Replacements in an antibody Fv directed at a fission yeast FAD-binding protein

The starting design was an antibody Fv, a pair of heavy and light variable domains, that could not be placed on its target with any confidence. The target was the uncharacterized FAD-binding protein C1783.01 of Schizosaccharomyces pombe, possibly a single domain of it. All structures and changes in binding were computed, not measured.

Target sequence: YGIFAAPILDVRVLTNPGAVKRTYNLCLDISKYPLLEGKDWKIGGSFGIMPPNSDAEVLHLAHLLKIPQHELYVTKVLRTNGGRWPTIWGEDKPRCLYTSLYHIFKWCSDFISKPPTKSLIRLLAEHTLNPVEKSVLLALSDFRQDESYCRICTQSCVTLPDILEAFPSCHPPVDHLISALPQLMPRWYSISNDPSLANKRLEMAFTVQEYHSPNGQSRTGICTGFLEDLALAFLKARHDGSLANKKFTVPMFRGVQQNPFAK

Starting design: VH: EVQLVQSGAEVKKPGESLRISCKGSGYTFTEYYMHWVRQAPGQGLEWMGGISPNSGGTGYNQKFKGRVTISADKSISTAYLQWSSLKASDTAMYYCARSYDMGYEQSWFDPWGQGTLVTVSS VL: AIQLTQSPSSLSASVGDRVTITCSATQSLSYMHWYLQKPGQSPQLLIYLGSDRASGVPDRFSGSGSGTDFTLKISRVEAEDVGVYYCMQSLQYPWTFGQGTKVEIK

This is the structural model for those sequences.
């Protein structure tokens, strides 16, 4: 089944003064969620959220890859290779997809939440012109030892954009890159209320996951960062009196779905 | 007409206890955080700490931790700042301020109370 | 803790002058909040979220900036603008203020 765009009805800041971590409560309108008879929401049950990458991160990646901004949105035909490029949406059969690089980077590719795999780094090394830069990437991708990879990529929370910035002579083909990137996966949350059919509201709490980039900048997890951005925008719109003119939705699905794109 | 009304000026001796108050009106008291801000004579503003009136959760600037206690009584929409043993260095103007907590970086004080002057001298 | 440094510490202006106050942070911020404390009064919110004016604040007041450097401007200062101006950050506890900029009108 598809992903449901659940409207945000309310946001509460749960963070106590002086707290190190930020916590919020979201109230979602699930009144229009398609329910099957006898399959209702339960307190303590789970649901999935399908977090997109931020537009800022997508545009930044496109810049590093030297993709002109207008070409990012051009509709392209992509062939999935059943089971090889783990079909972007969990499909196991080859087909043609009509989509854009923007949509792929926004909704389908995980280039932020995890360090690049060694195989992705090897692809980058193969398309790096500067011999010094290439030798560093080859050392990071060396399957015979993990010391450099663990210290630099895993422990320092390095992302694909970080590598592209650090290695300016690296120009991978975009089609190869998309095939090598992992798929964005849903994040799972507990329902904190008892949503009856008459109530049709789902409440959840989340804590923002933070980490630091190699240059010391604070970063957030994809899903909790996405949710915080929505929460902040909702709160600002409510404060400004502009809430009626704006739509705030969370792409979600009930916890019985294994992969929302399998349909 | 959101208002924060503080208790009156206090003159105390070192070692004495004191509790000052801040009563909020014109809004739902439990939906916003309340903070205390200190201004020593001729000096700038210092955040002392705050409270969530709904949960009772508190946080303190390390400089004042253990020196003061922040509390609230939501049934009467009132927050408190309390010392068990005052020092002369506690002489200052003390403001309560409601935070417009809209999350990360989106928090500011509006409104402020009128201030409570606390003078601690022999 | 994030430290905020205002410049200048004090200034004297004539009615109609343009006044500029800066606030420098020890860490990068997205937003700065600004308060005015008129003589004998409590602080009052002037600018929030970097550039938004609080209710009742005249449009001669403007805020701008990002990163570590933020600016409050008064395009045409008036006699009622006397007082001490404070910047504040709410990125990280403890929340902190700048040391203040005293504005006097000749």

Numbering runs sequentially along each chain. Antibody residues are marked heavy or light, and unmarked residues belong to the target. Each variant was compared with its parent, the best design up to that point.

The first variant carried heavy M102L+E105G in CDR-H3, the third heavy-chain binding loop. Neither original residue had contacts that could be assigned. The predicted hold on the target was about unchanged. The Fv still lacked a reliable position, and the starting design remained the parent.

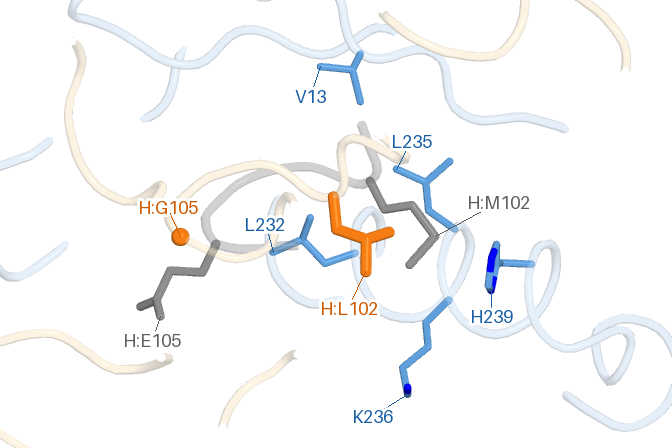
Heavy M102L+E105G is shown with old side chains in gray, new ones in orange, and target Val13, Leu232, Leu235, Lys236 and His239 in blue. These views use one predicted model apiece and draw its polar contacts as dashes; the text counts only contacts that most of the models share.

Heavy M102L + light L91Y, the latter in CDR-L3, also began without assignable contacts. Against the parent, predicted binding was far stronger. Heavy Leu102 now lay against Leu235 and His239 on a target helix, a plausible seat for a nonpolar side chain. Light Tyr91 made no lasting contact, so any contribution from it may have been indirect. Both replacements were carried forward.

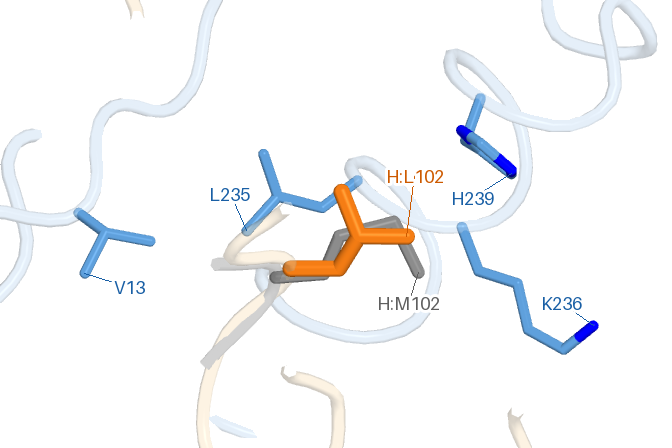
Heavy M102L is shown with target Val13, Leu235, Lys236 and His239.

In heavy Y100H+S107N + light Q92R, only heavy Tyr100 among the old residues had touched the target, at His239. The set seemed to leave modelled complex formation unaffected and was not kept. Heavy His100 preserved the packing. Light Arg92 formed a salt bridge with Glu210 but approached the like-charged Arg22, so attraction and repulsion may have cancelled.

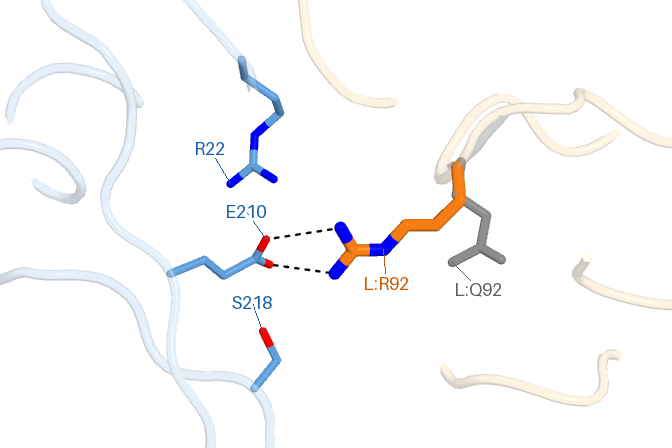
Light Q92R is shown with target Arg22, Glu210 and Ser218.

Heavy Y100H+S107N + light Y91L again altered the His239 contact, while restoring leucine at a position with no steady partner. This variant was predicted to engage the target less tightly than the parent. Heavy His100 only grazed His239. Because the same heavy replacements had just been tolerated, suspicion fell on the loss of light Tyr91.

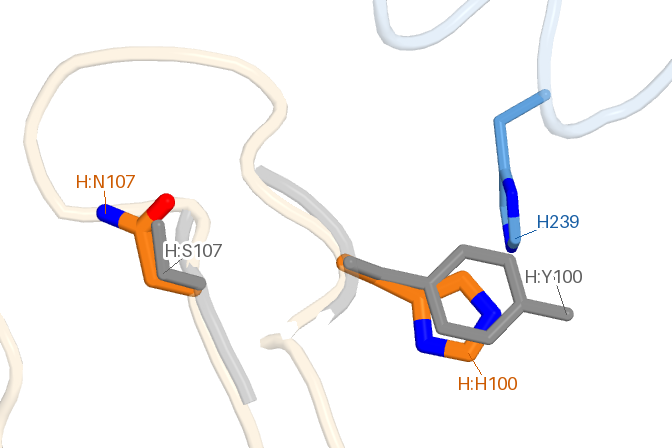
Heavy Y100H+S107N is shown with target His239.

Heavy S99G + light Y91L replaced residues that had no persistent target contact. The prediction was a probable impairment. Neither new residue made contact either, leaving no direct explanation. Glycine may have loosened CDR-H3, but a second decline on removing light Tyr91 suggested a supporting role for that ring, which stayed in the parent.

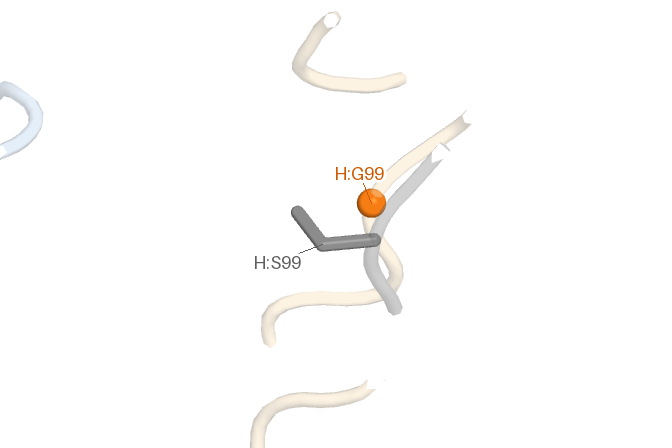
Heavy S99G is shown, with no target residue near enough to draw.

Heavy Q62Y+Y104R+S107N changed a framework position and two in CDR-H3. Only heavy Tyr104 had engaged the target, resting against Arg22 and Leu232 and hydrogen bonding through its backbone to Tyr24. The computed hold was stronger, and this variant became the parent. Heavy Arg104 kept those contacts and added packing and a salt bridge with Glu228. Arginine offers both a nonpolar stem and a charged tip, which probably outweighed repulsion from Arg22, although the replacement was not tested alone.

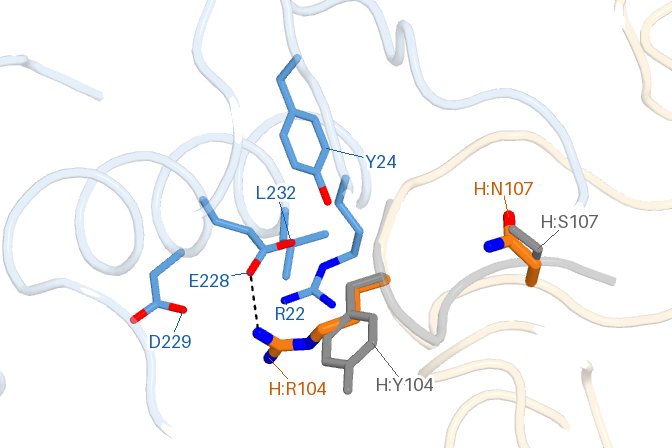
Heavy Y104R+S107N is shown with target Arg22, Tyr24, Glu228, Asp229 and Leu232.

Light Q27R replaced a CDR-L1 glutamine that had no regular partner on the target. Variant and parent were equivalent in predicted binding, so the parent stood. The arginine merely brushed Ser218, probably too marginal a contact to matter.

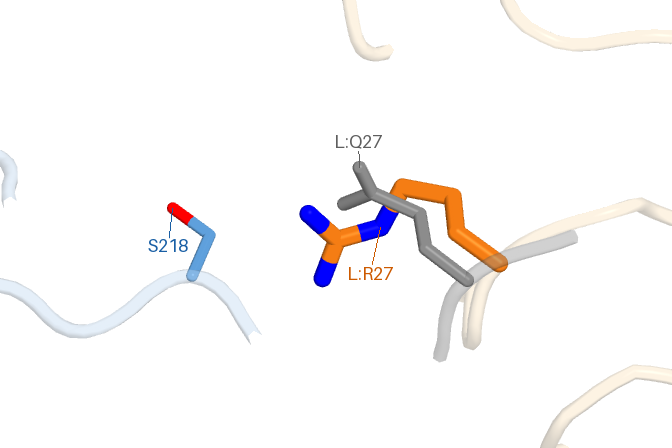
Light Q27R is shown with target Ser218.

Before heavy S55L+L102T+W108T, the serine had grazed Asn16, while the leucine and tryptophan both pressed against His239. The set seemed to disfavor modelled complex formation greatly and was dropped. Heavy Leu55 reached Leu14 and heavy Thr102 met Leu232, but heavy Thr108 had no steady contact. Hydrogen bonds from heavy Arg104 to Tyr24 and from heavy Gln106 to the Leu232 backbone also vanished. The small, polar threonines probably could not seat CDR-H3 against the helix as the larger side chains had.

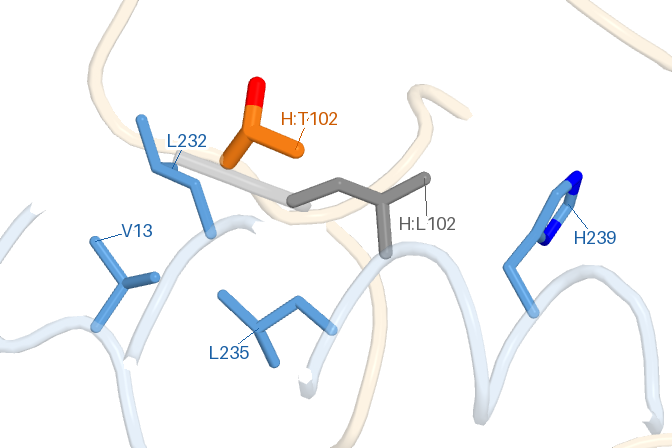
Heavy L102T is shown with target Val13, Leu232, Leu235 and His239.

Heavy Y100H alone exchanged the tyrosine lying against His239. The variant was expected to engage the target about as tightly as the parent, and tyrosine was retained. Histidine kept the packing and added a hydrogen bond to His239. Such a bond may gain little when it displaces bonds to water.

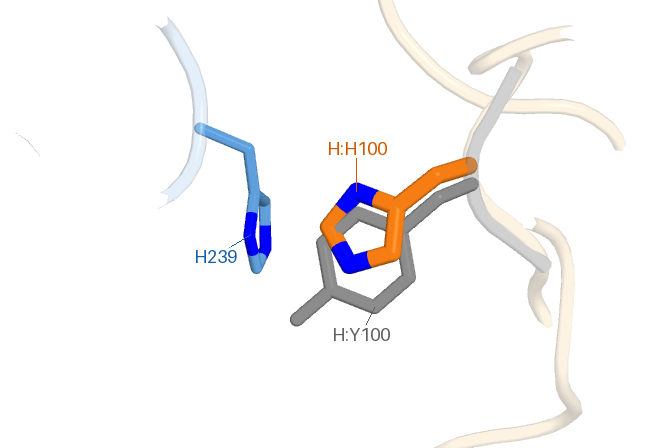
Heavy Y100H is shown with target His239.

Heavy Y62Q+Y100H+N107Q combined the same exchange with replacements at two noncontacting positions. Predicted binding was probably no different, and the parent stayed. Heavy His100 lost touch with His239, while heavy Arg104 left Glu228 and Leu232 for a salt bridge with Glu210. Either glutamate apparently could serve the arginine, and heavy Tyr62 seemed dispensable.

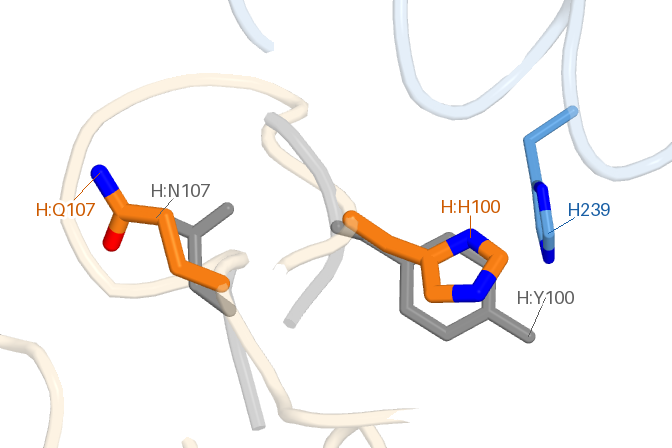
Heavy Y100H+N107Q is shown with target His239.

Heavy S99A+D101N replaced a serine without steady contacts and an aspartate lying against Val13. The predicted hold was slightly stronger, and both replacements were kept. Heavy Asn101 still met Val13, heavy Ala99 made no contact, and heavy His35 regained packing against Pro17. A neutral amide may be easier to place beside valine than a charged carboxylate.

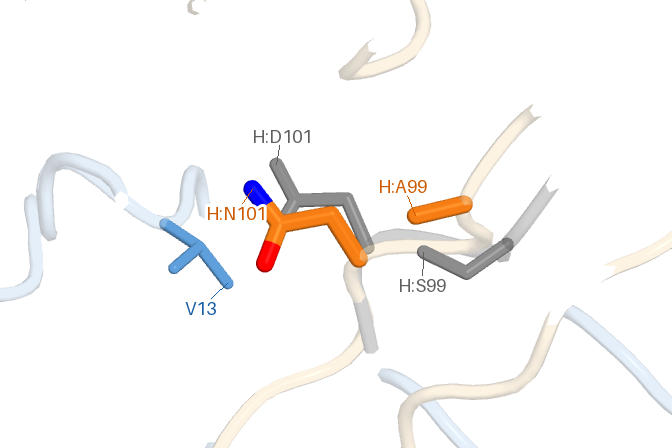
Heavy S99A+D101N is shown with target Val13.

Heavy H35I+N101W changed those partners of Pro17 and Val13. Against the parent, computed binding was far weaker, and the variant was discarded. The Fv could no longer be placed reliably, so contacts offered no explanation. Tryptophan may have been too bulky, or isoleucine may have disturbed the base of the loops.

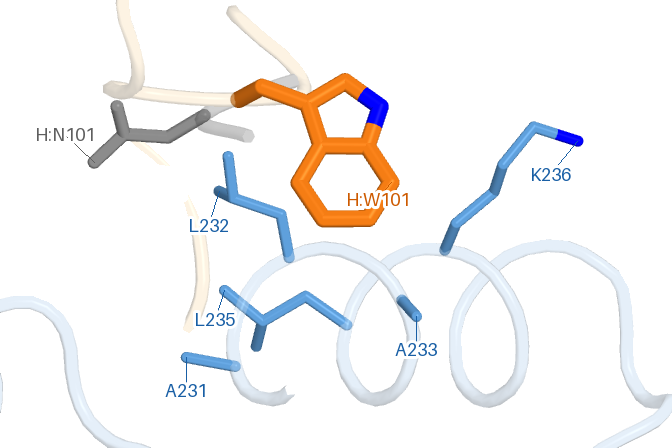
Heavy N101W is shown with the parent laid onto the variant's pose, near target Ala231, Leu232, Ala233, Leu235 and Lys236.

Of the residues replaced in heavy A99S+Y100H + light A54F, only the tyrosine had a target contact, with His239. Modelled complex formation seemed unaffected, and the parent was retained. Heavy His100 skimmed His239, the other new residues made no steady contact, and heavy His35 left Pro17. Neither that packing nor heavy Ala99 appeared essential.

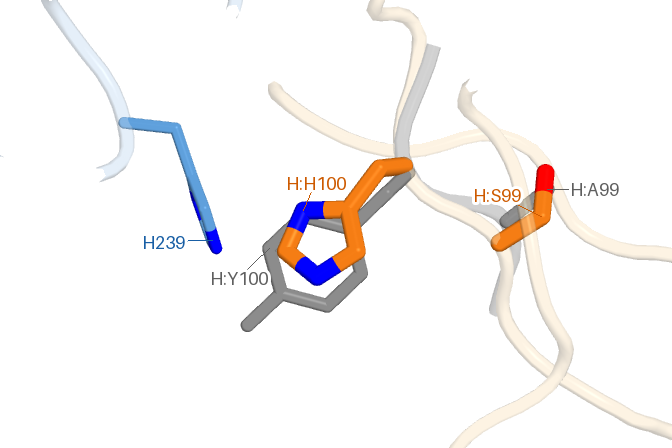
Heavy A99S+Y100H is shown with target His239.

Heavy Y33W+S52Y altered CDR-H1 and CDR-H2. The old tyrosine had hydrogen bonded to the Thr15 backbone and leaned on Pro17, while the serine lightly touched Asn16 and Pro17. The variant was predicted to engage the target less tightly and was not kept. Heavy Trp33 covered Asn16 and Pro17 without the hydrogen bond, heavy Tyr52 found no partner, and heavy Arg104 lost its bond to Tyr24. The added bulk probably shifted the fit against this target loop.

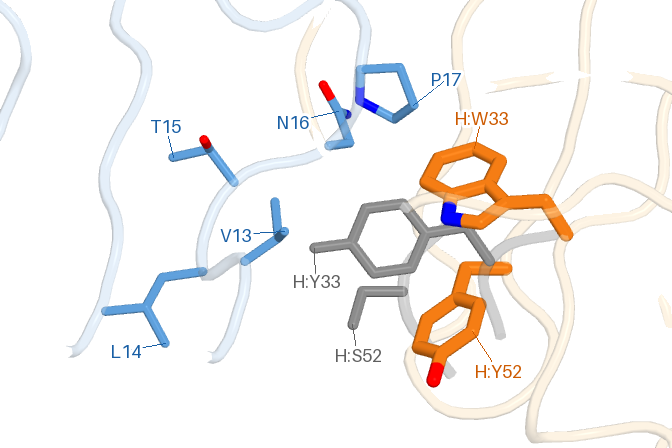
Heavy Y33W+S52Y is shown with target Val13 through Pro17.

The best design overall thus carried heavy Q62Y+S99A+D101N+M102L+Y104R+S107N and light L91Y. It had a confidently modelled interface and far stronger predicted binding than the start.

Final design: VH: EVQLVQSGAEVKKPGESLRISCKGSGYTFTEYYMHWVRQAPGQGLEWMGGISPNSGGTGYNYKFKGRVTISADKSISTAYLQWSSLKASDTAMYYCARAYNLGREQNWFDPWGQGTLVTVSS VL: AIQLTQSPSSLSASVGDRVTITCSATQSLSYMHWYLQKPGQSPQLLIYLGSDRASGVPDRFSGSGSGTDFTLKISRVEAEDVGVYYCMQSYQYPWTFGQGTKVEIK

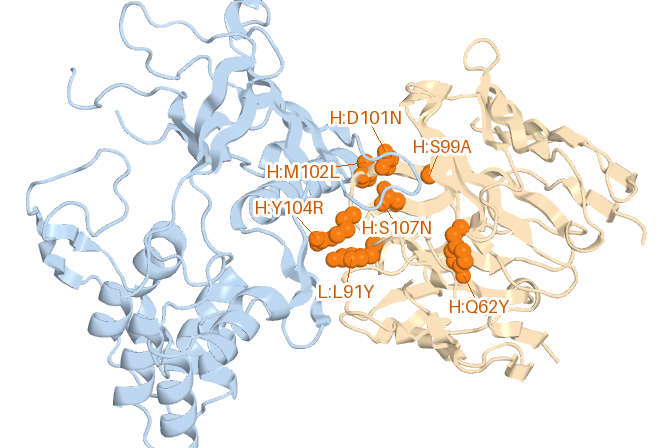
The final complex is shown with the target in pale blue, the Fv in pale orange, and side chains that differ from the start as orange spheres.

The predictions favored a binder that spanned the target helix from Glu228 to His239 and the loop from Val13 to Gly18. The helix was met by substantial nonpolar side chains, with heavy Leu102 and heavy Trp108 at His239 and light Leu49 at Lys236. Heavy position 100 accepted tyrosine or histidine, heavy Gln106 bonded to the Leu232 backbone, and heavy position 104 suited an arginine within reach of a glutamate.

On the loop, the favored arrangement placed heavy Tyr33 and light Tyr93 against Pro17 and a modest, perhaps preferably neutral, side chain at heavy position 101. Light Tyr91 appeared worth keeping despite its lack of contact. Judging from combined replacements, the predictions disfavored shrinking heavy positions 102 and 108 to threonine and adding large rings at heavy positions 33, 52 and 101.